Side-chain swaps in a minibinder modelled against the toxin RelE

A valine on an exposed strand marked this site on RelE, a bacterial addiction module toxin, offering its side chain for packing and its backbone for hydrogen bonding. The starting binder had 64 residues arranged in three helices. All structures and binding outcomes described here were computed, and none was measured.

Target sequence: MNFRETKEFENDFKKLNKKFRSLPEDLERLKKLLTKEPLGVGKHFAVLHNSPSLSIVKARLACKYLKNSTSSLRVIYAYHEETKEIELIEFIELYFKSSKAREDFARLQEYLKAHKS

Starting binder: NIERELEAIMRALIRIAKRYGLSADVVLLRFLRFLKRYGSEEEYRYFHSMYRKFLEEKRKREDD

A model of the two together, with the target as the first chain:
């Protein structure tokens, strides 16, 4: 499994890591899970878009500092399912639910347009 | 008729996902991938159209 991060995700991560110091560890745990289950399995995963080679998934990210509630952090990622190459997960967006109600629709549409096949 | 069977399967999978605390989105997608691999193109396309409607309706009704 290959993992990539968009520039926008890297910016999101940098900003939120200042507040949520466990984010590097939290993201690594998610990557380990996604290696085995790229689409996730539990109720904390939702599919935002599906085409034959691409799924966009929204996941709740468990955070050490938010232990008393369901995770308030959200990750949007693309799962690229290639028949000829190693599978790829690309992280698109990271946000804190209290700061915004849902993912950036324009960013998602721009990503889908760039990866239309 | 296969269309009625696929509709019944979709309803059952949603019910099962709820019963076991699973994401219906993911459970339905796993069955769609099964049809892509082992089913006919007609079965895949029909279930895929239902799945896209399911996702679209869920997005309109739900927050994060």
């Amino acid at each position: 499994m290959n993992f990539r991060e968009t520039k926008e995700f890297e910016n999101d991560f940098k900003k939120l890591n200042k507040k949520f110091r466990s984010l590097p560890e939290d993201l690594e745990r998610l990557k380990k899970l996604l290696t085995k289950e790229p689409l996730g399995v539990g109720k904390h995963f939702a599919v935002l878009h599906n085409s034959p080679s691409l799924s966009i998934v929204k996941a709740r990210l468990a955070c050490k500092y938010l232990k008393n509630s369901t995770s308030s952090l959200r990750v949007i990622y693309a799962y690229h399912e290639e028949t000829k190459e190693i599978e790829l997960i690309e992280f698109i967006e990271l946000y804190f639910k209290s700061s915004k109600a849902r993912e950036d629709f324009a960013r998602l549409q721009e990503y889908l347009k760039a990866h239309k096949s | 008729n296969i269309e009625r069977e696929l509709e019944a399967i979709m309803r059952a999978l949603i019910r099962i996902a709820k019963r076991y605390g699973l994401s219906a989105d993911v459970v339905l997608l796993r069955f769609l991938r099964f049809l892509k691999r082992y089913g006919s193109e007609e079965e895949y396309r029909y279930f895929h159209s239902m799945y896209r409607k399911f996702l679209e309706e869920k997005r309109k009704r739900e927050d994060d």

Each mutant carried two swaps in the binder and was compared with the parent sequence, meaning the best design at that point. Because swaps came in pairs, any explanation involving just one is an inference.

The first mutant combined S23Q and R59F. Binder Ser23, in a loop, had hydrogen-bonded to the backbone of target Phe45, while Arg59 in helix 3 grazed target Arg102 and Phe105. The modelled interaction got weaker, and no reliable pose emerged. Glutamine may have been too long to reproduce serine's close backbone contact.

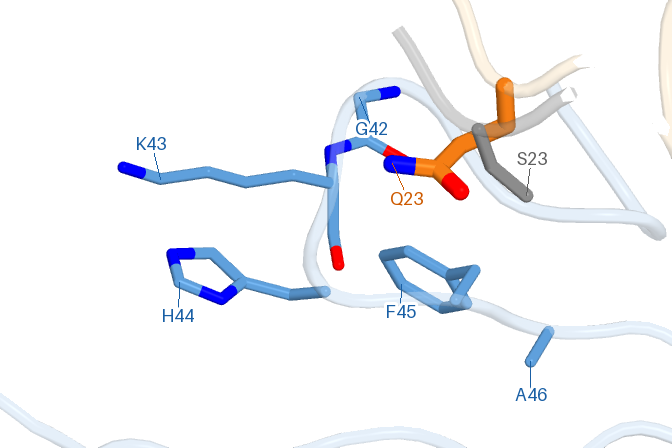
S23Q near target Gly42, Lys43 and Phe45, with the old side chain in gray, the new one in orange and target residues in blue. Dashes in these pictures mark polar contacts in a single prediction; the text follows the consensus of the predictions, so the two can differ.

L29Q was paired with D64E. Leu29 in binder helix 2 had rested on target Leu39 and Val47, and the terminal Asp64 had formed salt bridges with target Lys58 and Arg74 and hydrogen bonds with Tyr95 and Lys97. The calculation disfavored this mutant and left its placement uncertain. A polar amide probably suited the hydrophobic patch poorly, although lengthening the terminal acid could also have mattered.

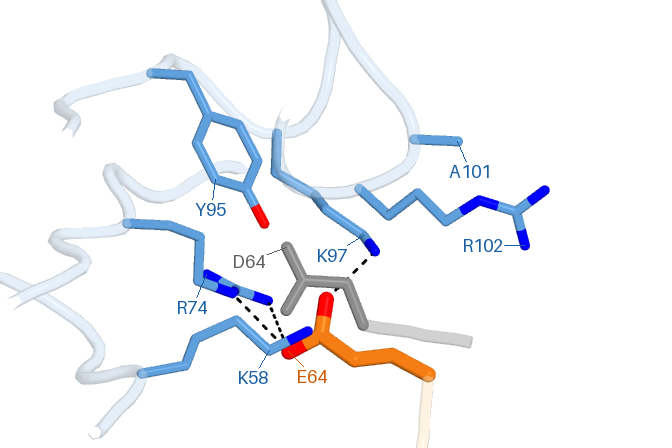
D64E among target Lys58, Arg74, Tyr95 and Lys97.

L32T and R33Y altered neighbors in helix 2, where Leu32 had brushed target Asn50 and Arg33 had lain against target Leu39 while pairing with Glu81. Predicted binding weakened. The pose was unresolved, but tyrosine lacks the positive charge needed for that salt bridge, a plausible cost.

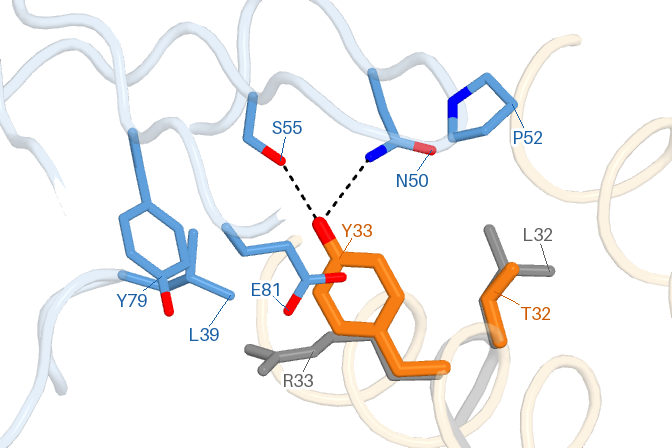
L32T and R33Y near target Leu39, Asn50 and Glu81.

D25L and L29K both faced target Val47. Asp25 in binder helix 2 had hydrogen-bonded to its backbone and packed against it and Ala46, while binder Leu29 covered Val47 and Leu39. The result was a weaker modelled interaction, with no dependable pose. Leucine cannot make a side-chain hydrogen bond and lysine brings charge to a nonpolar surface, so either swap could have hurt.

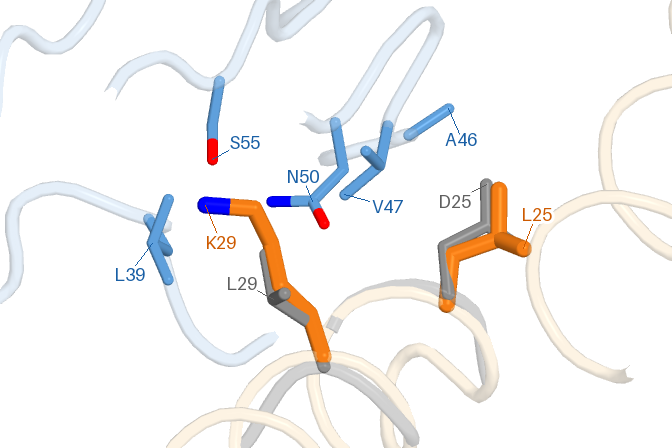
D25L and L29K overlaid on the parent's pose, beside target Leu39, Ala46 and Val47.

R59I and D63W lay near the binder's C terminus, where Arg59 had touched target Arg102 lightly and Asp63 had formed a salt bridge with it. The pair was disfavored, and the calculation settled on no clear arrangement. Hydrophobic side chains may have been a poor match for this charged region.

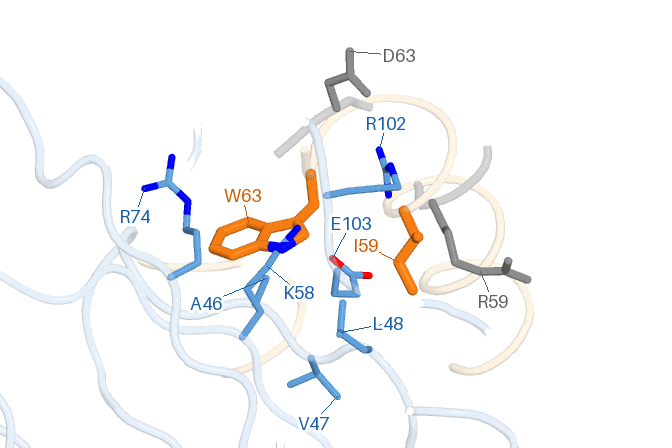
R59I and D63W overlaid on the parent's pose, with target Lys58, Arg74, Arg102 and Glu103.

L32A and R52P replaced residues in helices 2 and 3 that had only skimmed target Asn50. The modelled interaction became weaker. No trustworthy contacts were available, but proline lacks the backbone NH that a helix relies on and may have distorted helix 3.

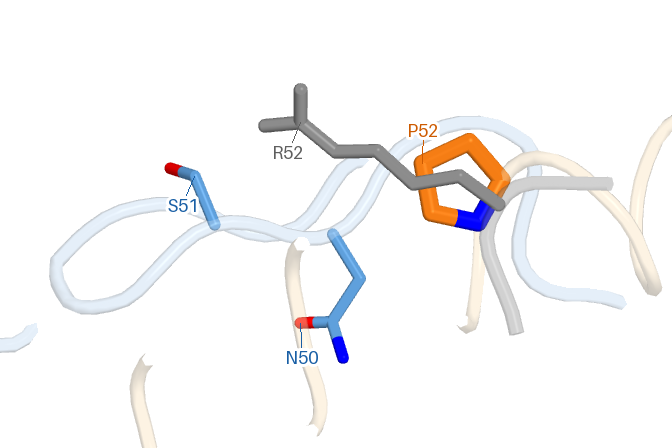
R52P beside target Asn50 and Ser51.

R30H came with H48N. Arg30 in binder helix 2 had paired with target Glu37 and hydrogen-bonded to the Gly40 backbone, and His48 in helix 3 had hydrogen-bonded to target Asn50. The calculation favored this mutant, which became the parent sequence. Binder His30 merely grazed target Leu39, Asn48 had no steady partner, and binder Tyr51 no longer packed against target Asn50. These losses did not explain the improvement, but they showed that those polar contacts were dispensable in the model.

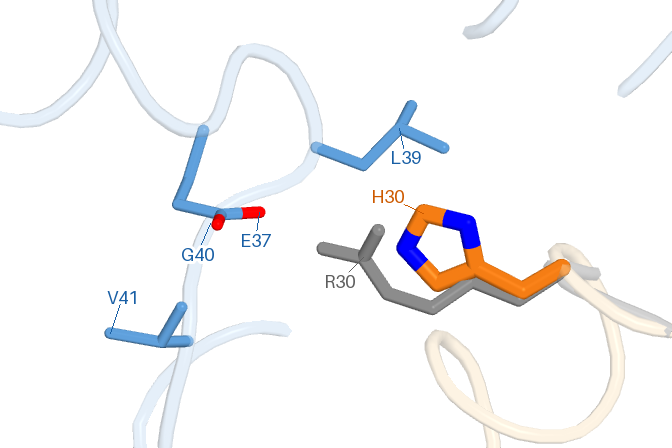
R30H near target Glu37, Leu39 and Gly40.

D25F and Y51F introduced two phenylalanines. Binder Asp25 had retained its bond to the backbone of target Val47, and Tyr51 in helix 3 lightly touched target Val47 and Asn50. Predicted binding was much weaker, and the binder could not be placed reliably. A bulky ring without a hydrogen-bonding group probably fitted badly against the strand at position 25.

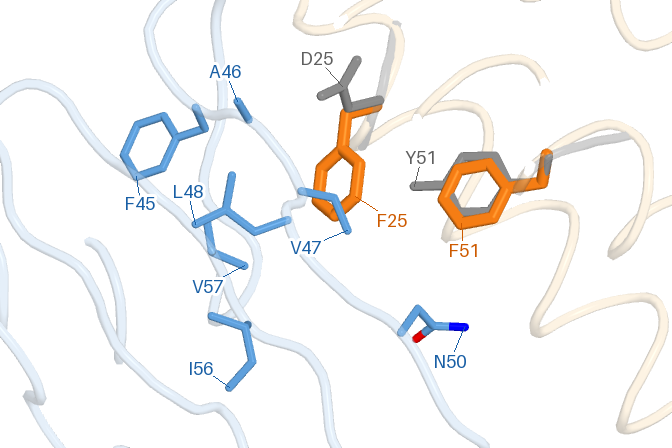
D25F and Y51F overlaid on the parent's pose, near target Ala46, Val47 and Asn50.

L22V and L29A shortened two binder leucines. Leu22, in a loop, had brushed target Gly42 and Lys43, whereas Leu29 sat against target Leu39 and Asn50. The calculation strongly disfavored the combination and gave no firm pose. Alanine was likely too small to fill the space that Leu29 had occupied.

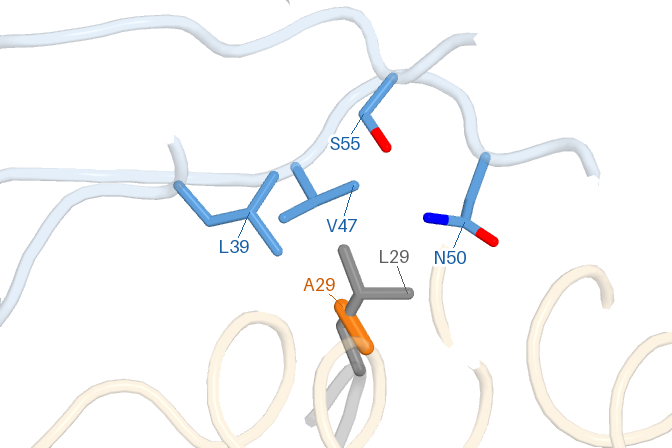
L29A facing target Leu39, Val47 and Asn50.

D25S was combined with E62G. Binder Asp25 had packed against target Ala46 and Val47 while bonding to the Val47 backbone, and the backbone of Glu62, in the binder's tail, had bonded to target Arg102. The modelled interaction got much stronger, and both swaps were carried forward. Ser25 kept the hydrogen bond and packing with Val47, while Gly62 scarcely reached Arg102.

Elsewhere, binder Val26 gained packing on target Phe45, as did binder Leu55 on target His49. The binder's Arg33, Arg59 and Asp64 lost contacts with target Leu39, Glu103 and Tyr95, respectively. Serine may have allowed a closer fit without burying a charge, although a more flexible tail could also have contributed.

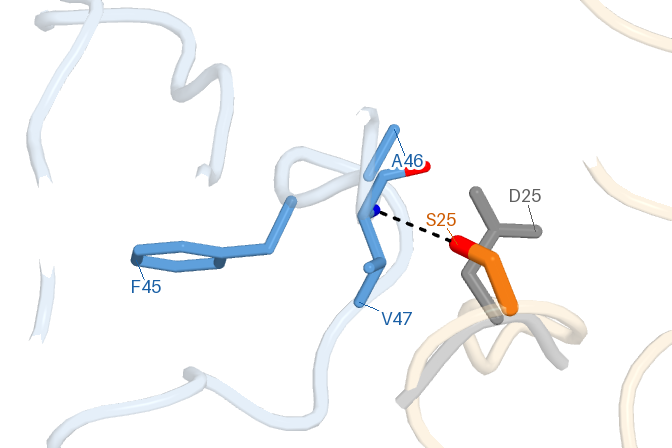
D25S against target Phe45, Ala46 and Val47.

R59G and D64G removed two charged side chains. Binder Arg59 had been marginal to the interface, while Asp64 formed salt bridges with target Lys58, Arg74 and Lys97. This mutant was disfavored by the calculation. Gly59 grazed target Arg102, and Gly64 kept only a backbone hydrogen bond to target Arg60. Binder Asp63 picked up Lys97, apparently too little to replace the terminal aspartate.

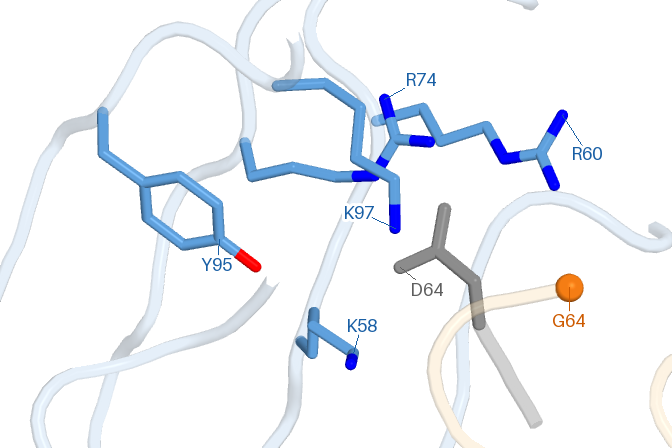
D64G among target Lys58, Arg60, Arg74 and Lys97.

L22K and K36W changed peripheral positions, where binder Leu22 had skimmed target Val41, Gly42 and Lys43, and Lys36 in helix 2 had just reached target Pro52. A much weaker modelled interaction followed. Lys22 stayed near Gly42 and Lys43, Trp36 found no steady partner, and binder Val26 and Leu55 lost their packing on target Leu39 and His49, respectively. Repulsion between Lys22 and Lys43 may have shifted the binder.

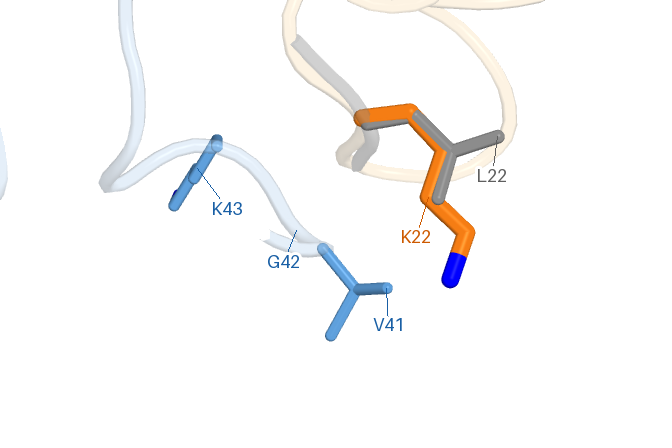
L22K beside target Val41, Gly42 and Lys43.

E5F and Y20E lay in helix 1, where neither original residue had made steady contact with the target. Predicted binding strengthened, and this mutant became the parent sequence. The new side chains also stayed off the interface, but binder Ser23 gained a backbone-to-backbone hydrogen bond with target Gly42, and binder Val26 lost its packing on target Leu39. An indirect adjustment of the loop after helix 1 was possible, though the contacts did not establish a cause.

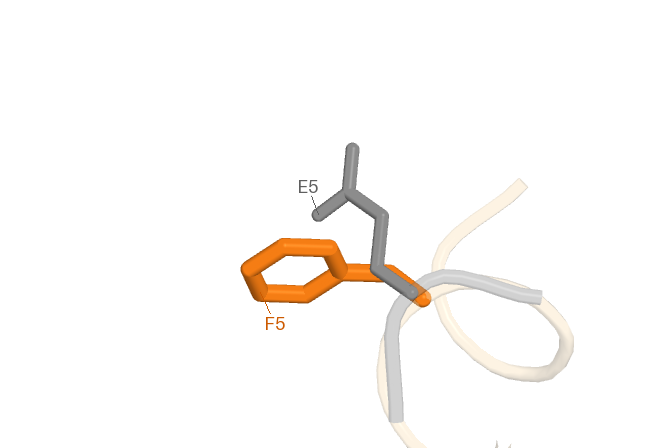
E5F, with no target residue close enough to draw.

I2L in helix 1 and E56R in helix 3 replaced residues that had no lasting target partners. The modelled interaction was essentially unchanged, so the parent sequence was retained. Neither replacement engaged the target, consistent with the neutral result.

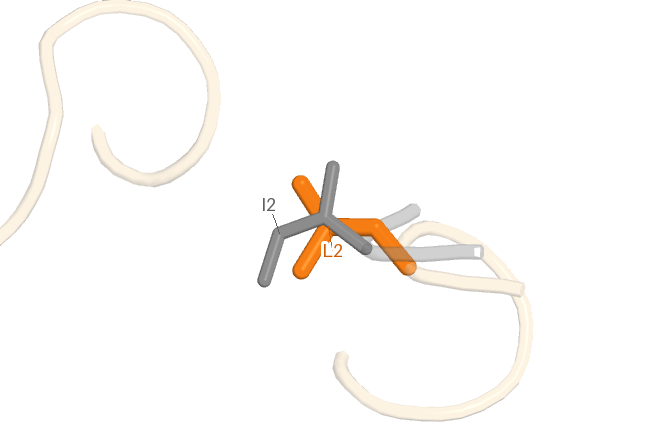
I2L, with no target residue within drawing range.

K53R in helix 3 and D63E in the tail preserved the charges of two residues that, in this parent, made no steady target contact. The calculation showed no real preference, and neither swap was kept. Both new side chains remained unengaged, probably leaving the interface much as it was.

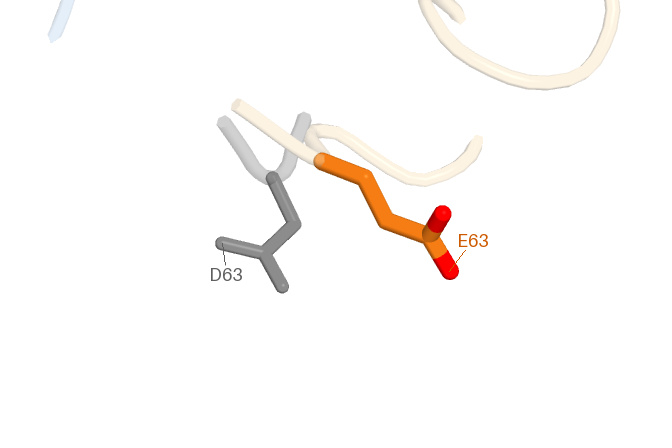
D63E, with no target residue near enough to appear.

H30V was joined by L55N. Binder His30 had grazed target Leu39, and Leu55 in helix 3 had packed against target Val47 and His49. Predicted binding fell sharply. Val30 made no steady contact, and Asn55 hardly reached Val47. Binder Val26 moved from target Phe45 to Leu39, while binder Arg59 and Asp64 lost their bonds to target Arg102 and Lys58, respectively. Losing hydrophobic support at position 55 may have loosened the wider interface.

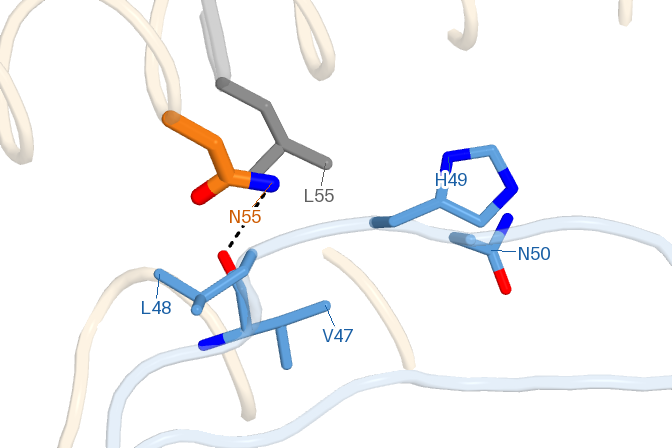
L55N near target Val47, Leu48 and His49.

N48T and L55V both lay in helix 3, where Asn48 had no regular target partner and Leu55 spanned target Val47 and His49. The mutant was strongly disfavored by the calculation. Thr48 stayed unengaged, and Val55 packed against target Leu48 instead. This suggested that position 55 needed leucine's reach as well as its hydrophobicity, although two beta-branched residues might also have destabilized the helix.

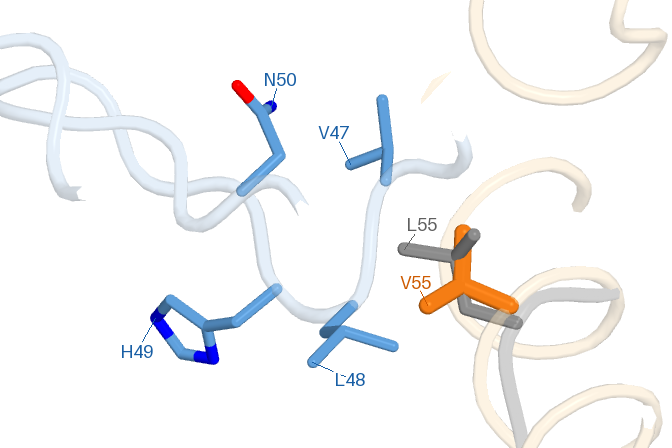
L55V near target Val47, Leu48 and His49.

H30M and L32T altered helix 2 residues that had lightly touched target Leu39 and Asn50, respectively. The modelled interaction got much weaker. Neither new side chain held a steady contact, but such small losses did not account for so large an effect.

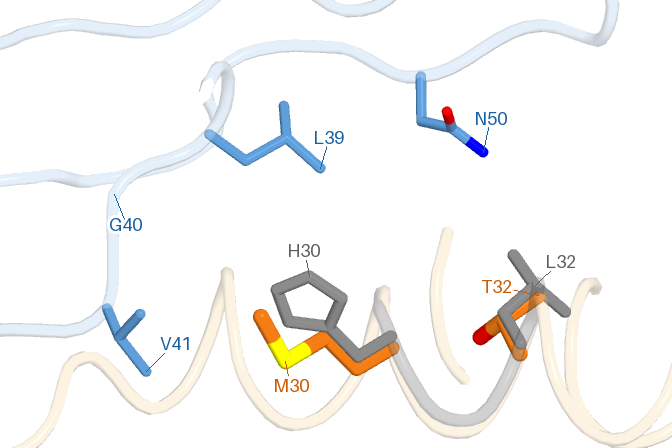
H30M and L32T with target Leu39, Gly40 and Asn50.

L29H and R59H introduced two histidines. Binder Leu29 had packed against target Leu39, Val47 and Asn50, and Arg59 had bonded through its backbone to target Arg102, despite their like charges. The calculation disfavored the pair by a wide margin. His29 kept Leu39 and hydrogen-bonded to target Asn50 and Ser55, His59 bonded to Arg102, and binder Tyr51 regained packing on Asn50. The new polar contacts apparently could not make up for leucine's hydrophobic fit over Val47.

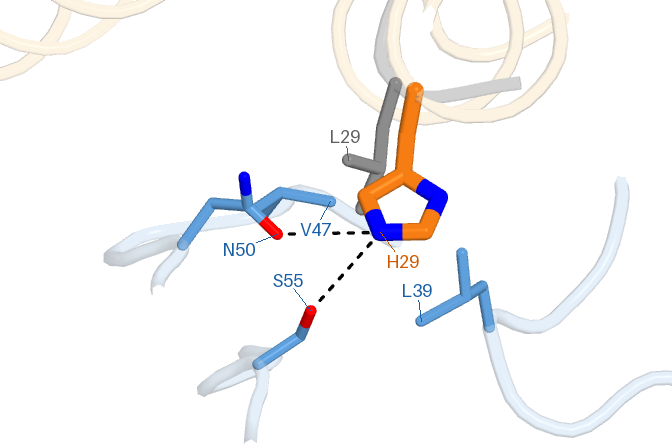
L29H among target Leu39, Val47, Asn50 and Ser55.

The best design carried E5F, Y20E, D25S, R30H, H48N and E62G. Its interface was predicted with confidence, and its modelled interaction was much stronger than that of the starting binder.

Final binder: NIERFLEAIMRALIRIAKREGLSASVVLLHFLRFLKRYGSEEEYRYFNSMYRKFLEEKRKRGDD

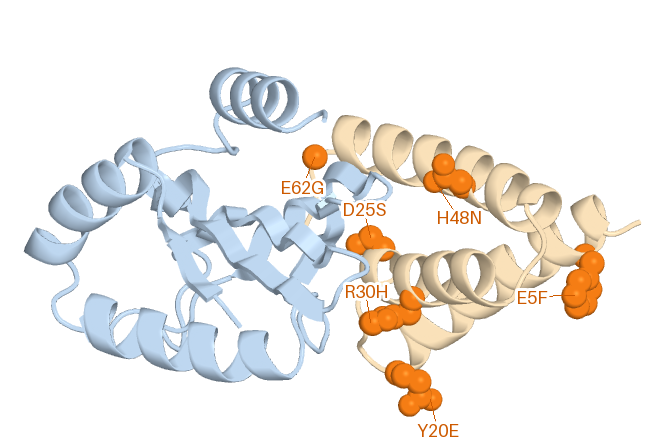
The final complex, with the target in pale blue, the binder in pale orange and side chains that differ from the start as orange spheres.

Overall, the predictions favored a binder that hydrogen-bonded to the target's exposed backbone and covered the adjoining hydrophobic surface. Binder Gly21 and Ser23 bonded backbone to backbone with target Lys43 and Gly42, and small hydroxyl side chains at binder positions 23 and 25 reached the backbone of target Phe45 and Val47. Binder Val26 rested on Phe45, while leucines at binder positions 29 and 55 converged on Val47 and extended to target Leu39, Asn50 and His49. At the edges, the favored design matched charges, with binder Arg33 opposite target Glu81 and binder Asp64 opposite target Lys58 and Arg74.

With the caution that no swap was tested alone, the predictions argued against a longer side chain at binder position 23, bulky hydrophobic residues at 25, shorter or polar replacements for Leu29 and Leu55, and loss of charge at 33 or 64. Every mutant that replaced binder Leu22, His30, Leu32 or Arg59 was also disfavored, so light contact did not mark a position as safe to change. Added hydrogen bonds were not favored when they came at the expense of leucine packing on target Val47.